Biochemist: What catches my eye on this target is an exposed arginine partway along a helix, with a glutamate and small polar residues beside it. The target is a DUF7669 domain-containing protein from Paenibacillus, and the binder is a 94-residue minibinder. Here are the two starting sequences.
Target: MKSTCRDELLHATRSIVKAKGENRFTPKEAVEYMQRNNTNYAESTIRTHIVSKCCANVNRHHVKVFNDYERIGDGYYKVINL
Starting binder: QSFKALDSGEPFLVTEKDRHEWYKILDKEKASEKVKSLVDDIVFAIMSNGGYVLPKESKKILKKADKLSKKDKKIFKKVQKAIDEAYEKWKKEQ

Computed backbone of the complex, before any changes:
């Protein structure tokens, strides 16, 4: 079964926050992690997933939202379900 | 200086295609992380309140934009134009 951008991103962000020992990450960190691991997804796709599609703080009246991340300010996000 | 999409007082229902196109400009221009992060902030601000950007969020974004380097400001203006064009197109279709 092929993984989605959402699934690959969840693996990346969980790995990042575990390695840091703190539950927060930036879009840059996620992009860099996925690029190091030879992702087929463009940076634009990764950033739009973090900032909107998979961000719980985005108003549900926009495009469908997954509740993977929460924006906690200053360009930082946390992973809701570790 | 004017950023219609942030100051309109009207909802703007941005599409995934629009957002993707804005980031494509950043890639083409080889934008710095500061500009990319600023666009992340703009996308969140537009989408977090049903398309209506709160004045506090608009002011914070514009303050960050004012601190950009000369090169980054040129790139940001290109993205700002694309965002406002998407806003005007959306408004016209309503």
């Amino acid at each position: 079964m092929k993984s989605t951008c959402r699934d690959e991103l969840l693996h990346a962000t969980r790995s990042i926050v575990k390695a840091k020992g703190e539950n927060r990450f930036t879009p840059k960190e996620a992009v860099e992690y996925m690029q190091r691991n030879n992702t087929n997804y463009a940076e634009s796709t990764i950033r739009t997933h973090i900032v909107s599609k998979c961000c719980a703080n985005v108003n549900r009246h926009h495009v469908k939202v997954f509740n993977d991340y929460e924006r906690i300010g200053d360009g930082y996000y946390k992973v809701i379900n570790l | 200086q004017s950023f219609k999409a942030l100051d309109s007082g009207e909802p703007f229902l941005v599409t995934e295609k629009d957002r993707h196109e804005w980031y494509k400009i950043l890639d083409k221009e080889k934008a710095s992380e500061k500009v990319k992060s600023l666009v992340d902030d703009i996308v969140f601000a537009i989408m977090s309140n049903g398309g209506y950007v709160l004045p506090k969020e608009s002011k914070k974004i514009l303050k960050k934009a004012d601190k950009l380097s000369k090169k980054d400001k040129k790139i940001f203006k290109k993205v700002q134009k694309a965002i406002d064009e998407a806003y005007e197109k959306w408004k016209k279709e309503q």
The arginine is the target's Arg47. What meets it?

Structural biologist: Four binder residues: Tyr23 on helix 2, and Glu33, Lys36 and Asp40 on helix 3. Glu33 and Asp40 form salt bridges with it, while Lys36 pairs with the target's Glu43 next door. Further along helix 3, Asp41, Phe44 and Met47 reach the target's strands and loops, around Arg71, Asn57 and Val58. Both the structures and the verdicts here come from computed predictions of the interface, not from measured affinities, so whether any of these designs really binds is unknown.

Biochemist: Take helix 3 first. What does the Phe44→Glu substitution do?

Structural biologist: It is predicted to be severely damaging, so the starting design remains the current lead. Phe44 lies against the target's Cys55, Asn57, Val58 and Arg71. With Glu44, the model no longer settles on a dependable placement, so no new contacts can be read. A likely reason is that a charged side chain is a poor replacement for a large aromatic one against Cys55 and Val58.

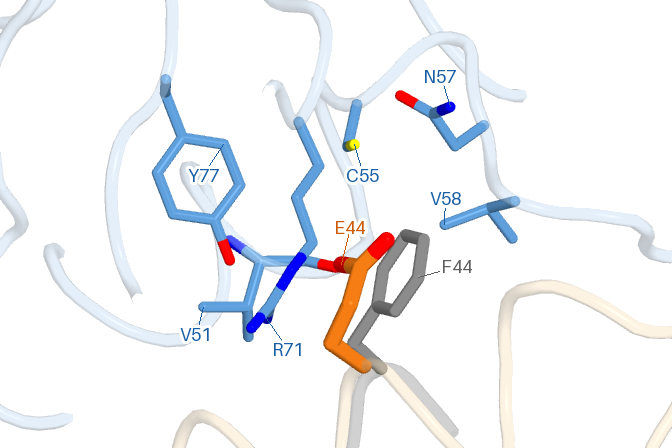
Close-up of Phe44→Glu, with the old side chain in gray, the new one in orange and target residues including Cys55, Asn57, Val58 and Arg71 in blue. In every panel, a dashed line is a polar contact in that particular model; the text counts only contacts that most of the models share.

Biochemist: Glu33 is on the same helix, nearer its start. How does Glu33→Ile fare?

Structural biologist: This mutant is a far poorer predicted binder, and the current lead is unchanged. Glu33 rests against the target's Lys28 and forms a salt bridge with Arg47, although it also sits near the like-charged Glu43. The isoleucine version has no reliable predicted pose. Ile33 carries no charge to offer Arg47, which probably matters here.

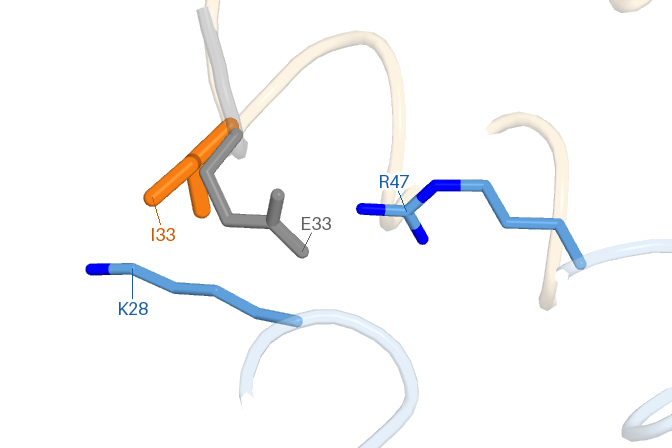
Close-up of Glu33→Ile, with the target's Lys28 and Arg47.

Biochemist: Asp40 also pairs with Arg47. What if the acid is kept but lengthened, as Asp40→Glu?

Structural biologist: Even that is predicted to be strongly damaging, and the starting design stays in place. Asp40 makes a salt bridge with the target's Arg47 and touches Val51. Once Glu40 replaces it, the predicted complex loses its definition. Since the charge is the same, the extra length is the likely problem.

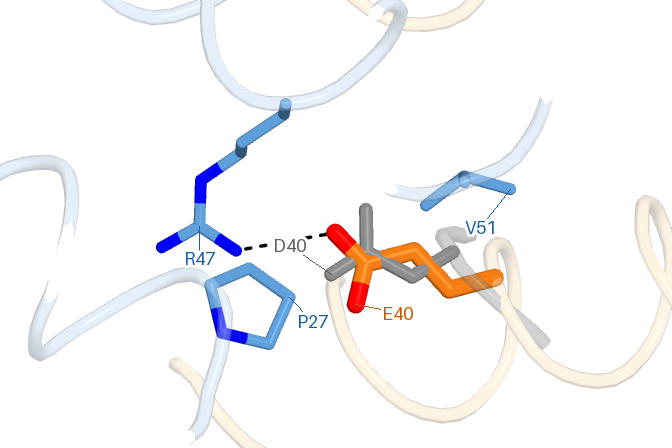
Close-up of Asp40→Glu, with the target's Pro27, Arg47 and Val51.

Biochemist: Now the loop just before helix 2. What about Val14→Pro?

Structural biologist: That mutant is a far better predicted binder, and it becomes the current lead. The contacts don't explain why. Val14 only grazes the target's His62, and Pro14 has no lasting contact at all. Elsewhere, the binder's Glu16 gains a salt bridge with the target's Lys53, while Met47 loses its contact with Ser52. Proline is more rigid than valine, so a steadier loop is possible, but the contacts cannot confirm it.

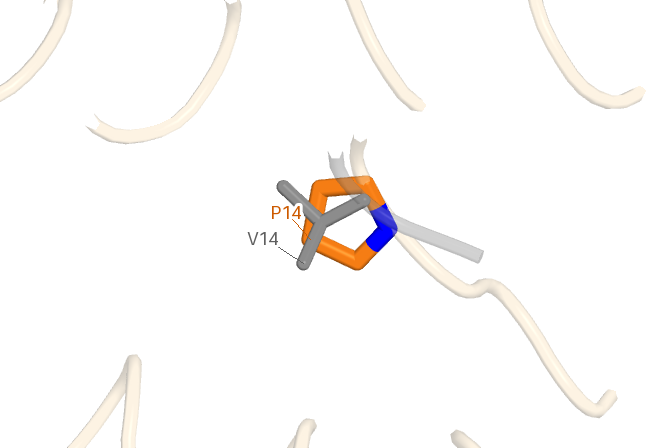
Close-up of Val14→Pro, where no target residue is close enough to be drawn.

Biochemist: With Pro14 in place, return to helix 3. How does Asp41→Glu do?

Structural biologist: It is a poorer predicted binder, so the Pro14 design is kept. Asp41 forms a salt bridge with the target's Arg71, with the acidic Asp74 also close by. Glu41 keeps only a marginal touch on Arg71. The charge has not changed, so the longer side chain probably suits this spot less well.

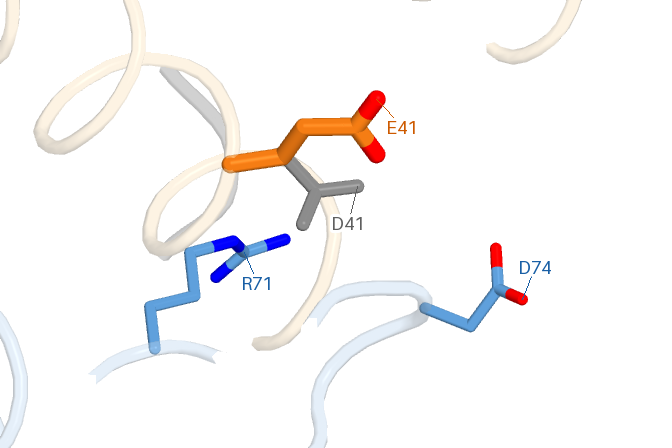
Close-up of Asp41→Glu, with the target's Arg71 and Asp74.

Biochemist: Back at position 33, what follows from reversing the charge with Glu33→Arg?

Structural biologist: The prediction is heavily damaging, and the current lead holds. Glu33 contacts the target's Lys28 and bridges to Arg47. Arg33 still lies against Lys28, but now as one positive charge beside another, and the salt bridge to Arg47 is gone. Repulsion in place of attraction is the plausible reason.

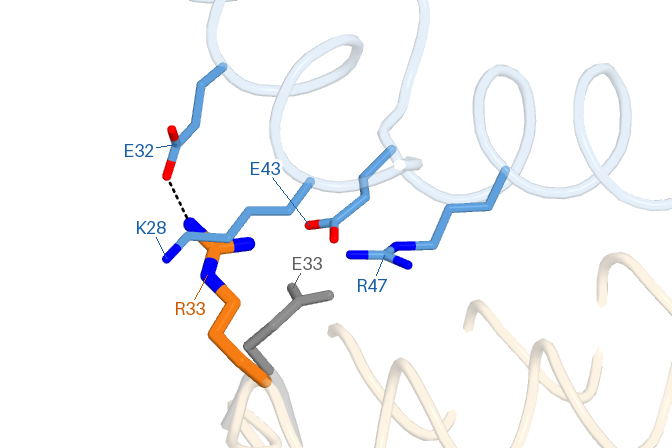
Close-up of Glu33→Arg, with the target's Lys28, Glu32, Glu43 and Arg47.

Biochemist: And at position 40, what if the side chain is removed altogether, with Asp40→Gly?

Structural biologist: This is another far poorer predicted binder, leaving the Pro14 design as the lead. Asp40 supplies a salt bridge to the target's Arg47 and a contact with Val51. Glycine has no side chain to provide either, and the model finds no trustworthy arrangement for the mutant. Losing the acid is the simplest explanation.

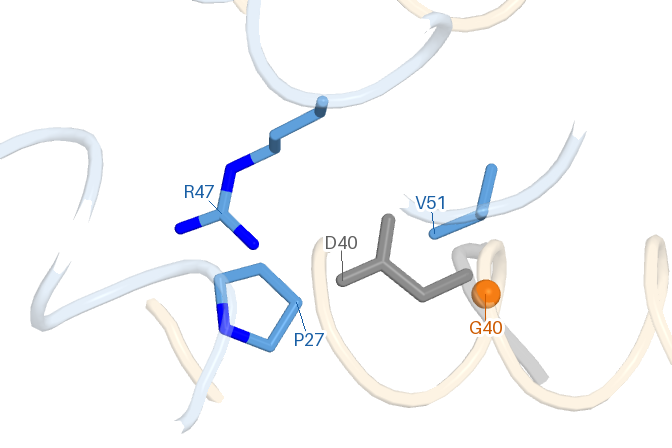
Close-up of Asp40→Gly, with the target's Pro27, Arg47 and Val51.

Biochemist: What about a double mutant, Asp27→Ser/Asp40→Asn, which changes helix 2 and helix 3 together?

Structural biologist: The pair is predicted to be very damaging, and the current lead is unaffected. Asp27 sits near the target's Glu43, an unfavorable pairing of like charges, whereas Asp40 holds Arg47 and touches Val51. Neither Ser27 nor Asn40 can be placed with confidence. Asn40 is close in size to aspartate but uncharged, so a lost charge may contribute. The two effects cannot be separated here.

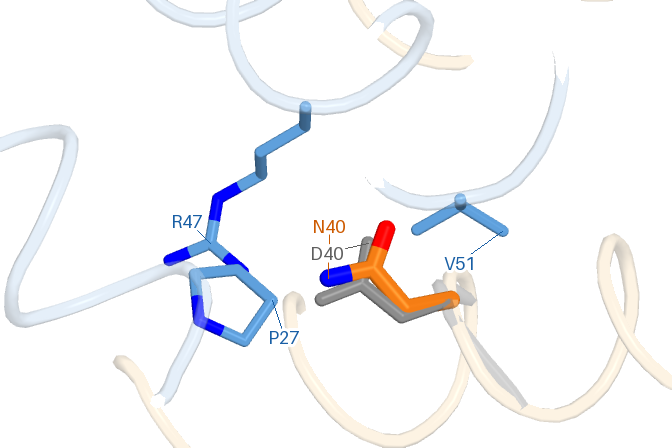
Close-up of Asp40→Asn, the variant laid onto the earlier design's pose, with the target's Pro27, Arg47 and Val51.

Biochemist: Lys36 is the basic residue in this acidic stretch of helix 3. What does Lys36→Asp do?

Structural biologist: It makes a far poorer predicted binder, so nothing is carried forward. Lys36 forms a salt bridge with the target's Glu43 and also lies against Arg47. With Asp36, the interface is no longer predicted with any certainty. An acid facing Glu43 would replace attraction with repulsion, which is a reasonable reading of the result.

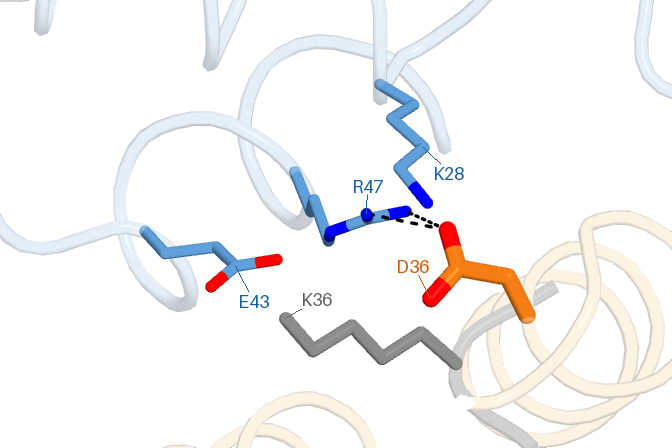
Close-up of Lys36→Asp, with the target's Lys28, Glu43 and Arg47.

Biochemist: Next to Pro14 is a leucine in the same loop. How does Leu13→Glu turn out?

Structural biologist: The mutant is a better predicted binder and becomes the current lead, now with Glu13 and Pro14. In the previous lead, Leu13 has no lasting contact. Glu13 reaches the target's Arg60 and His62, with a salt bridge to the first and a hydrogen bond to the second. The backbones of Pro11, Phe12 and Ile46 also gain hydrogen bonds to Arg60. Engaging Arg60 from a previously idle position may be what helps.

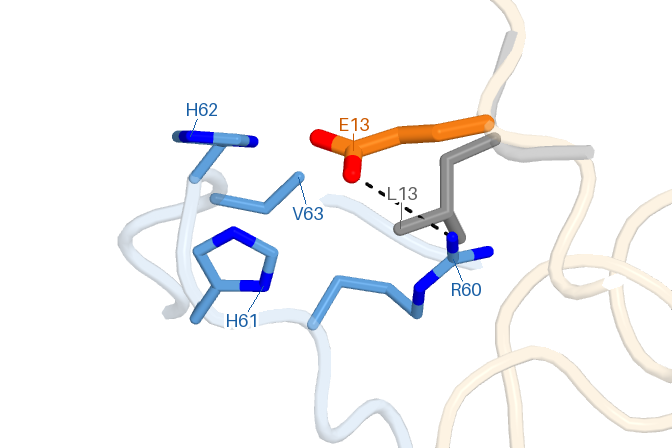
Close-up of Leu13→Glu, with the target's Arg60, His61, His62 and Val63.

Biochemist: Asn49 is in the loop after helix 3. What is the effect of Asn49→Ala?

Structural biologist: It is predicted to be tolerated, with essentially no change, so the Glu13/Pro14 design stays. Asn49 has no settled contact in this lead, and Ala49 only brushes the target's Asn57 and Asn59. Glu13 loses its contact and hydrogen bond with His62, yet the overall prediction hardly moves. With so little at stake for Asn49 itself, a neutral result is unsurprising.

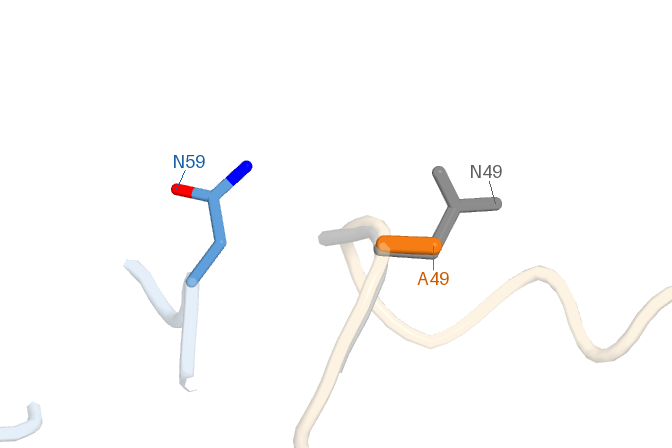
Close-up of Asn49→Ala, with the target's Asn59.

Biochemist: On helix 2, what happens with His20→Tyr/Tyr23→Val?

Structural biologist: Together they are predicted to be strongly damaging, and the lead is retained. His20 lies against the target's Thr45 and Thr48, but Tyr20 shifts to Ser44. Tyr23 covers Ser44, Arg47 and Thr48, while Val23 keeps only Ser44. The smaller valine probably leaves part of that surface uncovered, though this mutant cannot show which substitution does the harm.

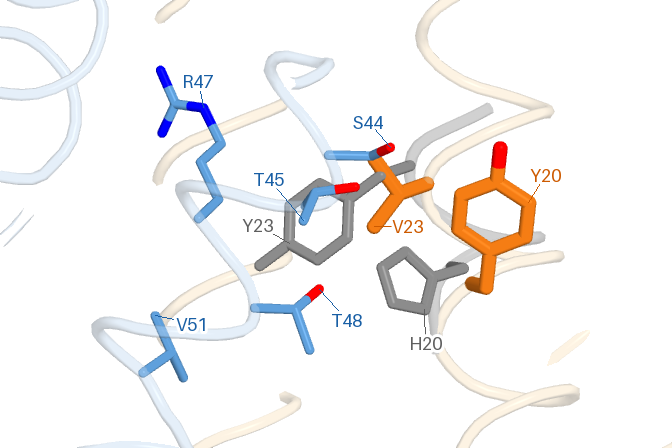
Close-up of His20→Tyr/Tyr23→Val, with the target's Ser44, Thr45, Arg47, Thr48 and Val51.

Biochemist: Pro11 begins the loop segment that meets Arg60. How does Pro11→Leu compare?

Structural biologist: It is a poorer predicted binder, and the current lead remains. Pro11 contributes a backbone hydrogen bond to the target's Arg60, and Leu11 has no lasting contact. Met47 also loses its contact with the target's Val63. Leucine still has a backbone, so the substitution may have shifted the loop, but the contacts do not prove it.

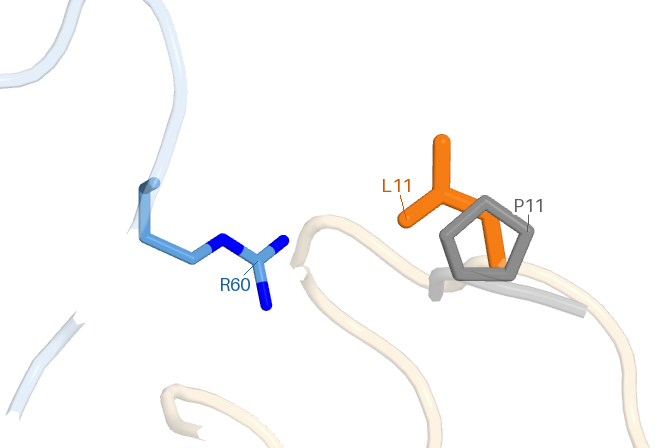
Close-up of Pro11→Leu, with the target's Arg60.

Biochemist: Does Glu13 need its charge? Consider Glu13→Val/Ser37→Ala.

Structural biologist: The pair is predicted to be tolerated, about level with the lead, which is kept. Glu13 has a salt bridge with the target's Arg60 and a hydrogen bond to His62. Val13 gives up both but still lies against Arg60. Position 37 hardly changes, with only a slight touch on Arg47 before and after. Contact with Arg60 may therefore count for more than charge, although one substitution could be masking the other.

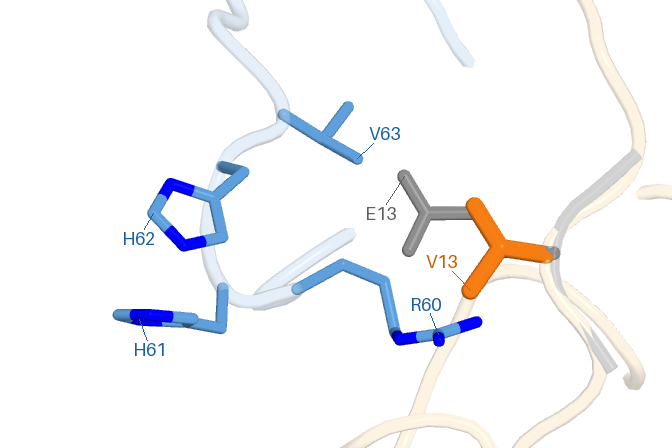
Close-up of Glu13→Val, with the target's Arg60, His61, His62 and Val63.

Biochemist: What about His20→Phe on its own?

Structural biologist: That single substitution is predicted to be neutral, so His20 stays in the lead. His20 touches the target's Thr45 and Thr48, while Phe20 meets Ser44 and Thr45. The binder's Gly50 also gains a backbone-to-backbone hydrogen bond with the target's Asn59. Both side chains are aromatic and cover similar ground, which probably explains the small effect.

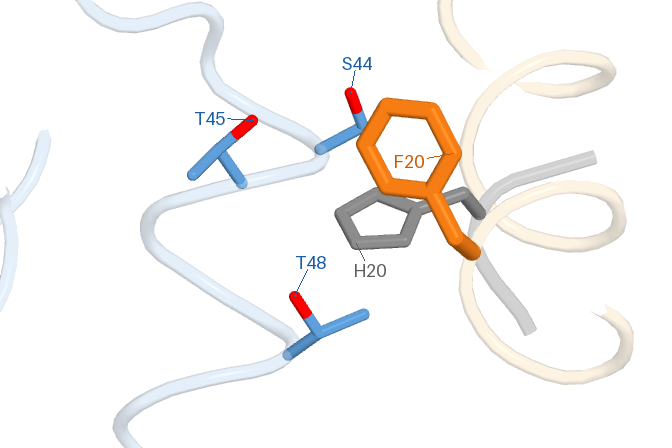
Close-up of His20→Phe, with the target's Ser44, Thr45 and Thr48.

Biochemist: And Tyr23→Glu/Glu33→Gln, one substitution on each helix facing Arg47?

Structural biologist: This double mutant is a far poorer predicted binder, and the Glu13/Pro14 design continues. Tyr23 covers the target's Ser44, Arg47 and Thr48, while Glu33 meets Lys28 and bridges to Arg47. Neither replacement has a confidently predicted position. Gln33 is similar in size to glutamate but lacks its charge, and Glu23 lacks tyrosine's aromatic ring. Either loss could matter, and the pair does not tell them apart.

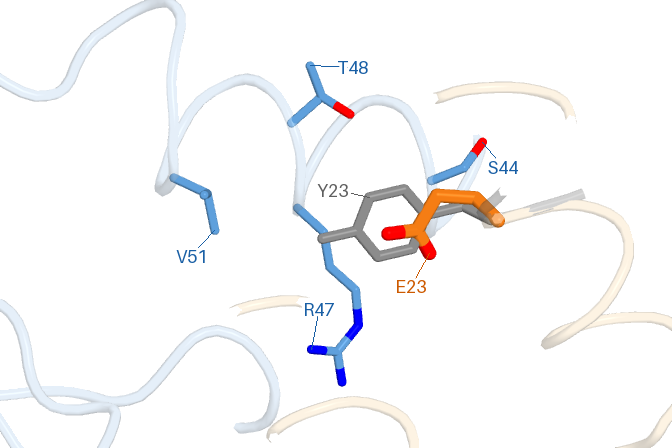
Close-up of Tyr23→Glu, with the target's Ser44, Arg47, Thr48 and Val51.

Biochemist: Beyond helix 3, consider Tyr52→Glu/Glu57→Asn, both in loop positions without a lasting target contact.

Structural biologist: The combination is a better predicted binder and becomes the current lead, adding Glu52 and Asn57 to Glu13 and Pro14. Glu52 forms a salt bridge with the target's Arg71, and its side chain hydrogen-bonds to the backbone of Asp74. Asn57 still touches nothing steadily. Asn49 gains a hydrogen bond to Arg60, and Met47 regains Ser52. In exchange, Pro11's backbone bond and Glu13's salt bridge to Arg60 disappear, as does the binder's Lys60 salt bridge to Asp74. The new charge pairing with Arg71 is a plausible source of the gain, but a share from Asn57 cannot be excluded.

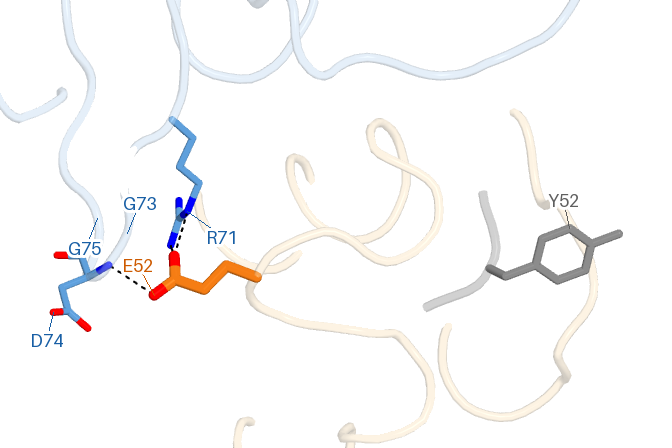
Close-up of Tyr52→Glu, the old binder laid onto the new pose, with the target's Arg71, Gly73, Asp74 and Gly75.

Biochemist: In that design, what does Glu33→Met do?

Structural biologist: It is a poorer predicted binder, and the current lead stands. Met33 keeps the contact with the target's Lys28 but loses the salt bridge to Arg47. It also removes the like-charge clash with Glu43, and the Pro11 and Lys60 contacts return, yet the prediction still falls. The missing negative charge opposite Arg47 is the likeliest reason.

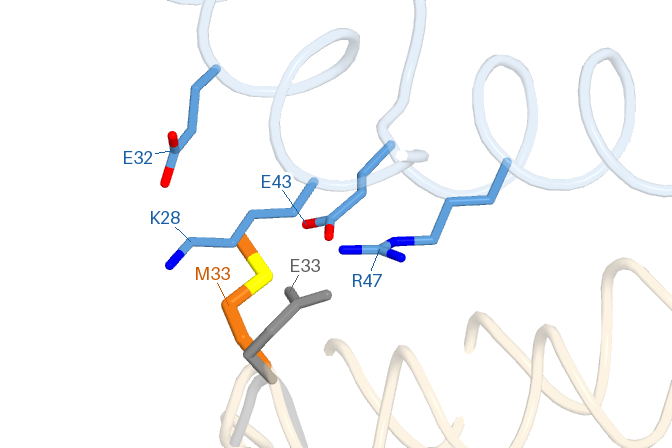
Close-up of Glu33→Met, with the target's Lys28, Glu32, Glu43 and Arg47.

Biochemist: So which design comes out on top overall?

Structural biologist: The one carrying Glu13, Pro14, Glu52 and Asn57. It is a far better predicted binder than the starting design, and its interface is modelled with confidence.
Best design: QSFKALDSGEPFEPTEKDRHEWYKILDKEKASEKVKSLVDDIVFAIMSNGGEVLPKNSKKILKKADKLSKKDKKIFKKVQKAIDEAYEKWKKEQ

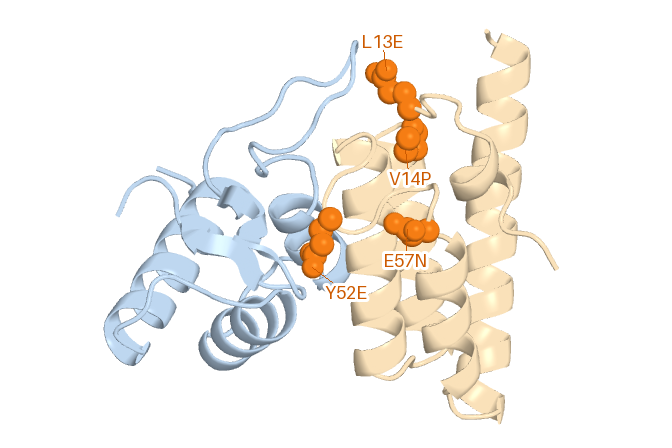
The whole final complex, with the target in pale blue, the binder in pale orange and the side chains that differ from the start as orange spheres.

Biochemist: What does this target want from a binder, then?

Structural biologist: Around Arg47, the predictions favor acids of specific length: glutamate at 33 and aspartate at 40. Every replacement tried at either position is predicted to be damaging, though Gln33 and Asn40 were each tested alongside another change. Lys36 suits Glu43, and an acid there is best avoided. Keep Tyr23 as a broad aromatic cover, with some doubt, because both of its replacements came in double mutants. Position 20 is more forgiving, since phenylalanine does as well as histidine.

Biochemist: And toward the strands and loops?

Structural biologist: Keep Phe44 against Cys55 and Asn57, and avoid glutamate there. For Arg71, the predictions favor aspartate at 41 over the longer glutamate, while glutamate looks useful at 52, with the caveat that Asn57 arrived with it. Near Arg60, position 13 should make contact: glutamate is favored over leucine, and valine appears acceptable, though it was tested together with Ala37. Proline is preferred at 11 over leucine and at 14 over valine, the latter for reasons the contacts leave open. Asn49 tolerated alanine before Glu52 was present, but it has since gained a bond to Arg60, so that freedom may no longer hold. Overall, match the charges of Arg47, Glu43 and Arg71, respect side-chain length, and keep aromatic residues where they cover the surface.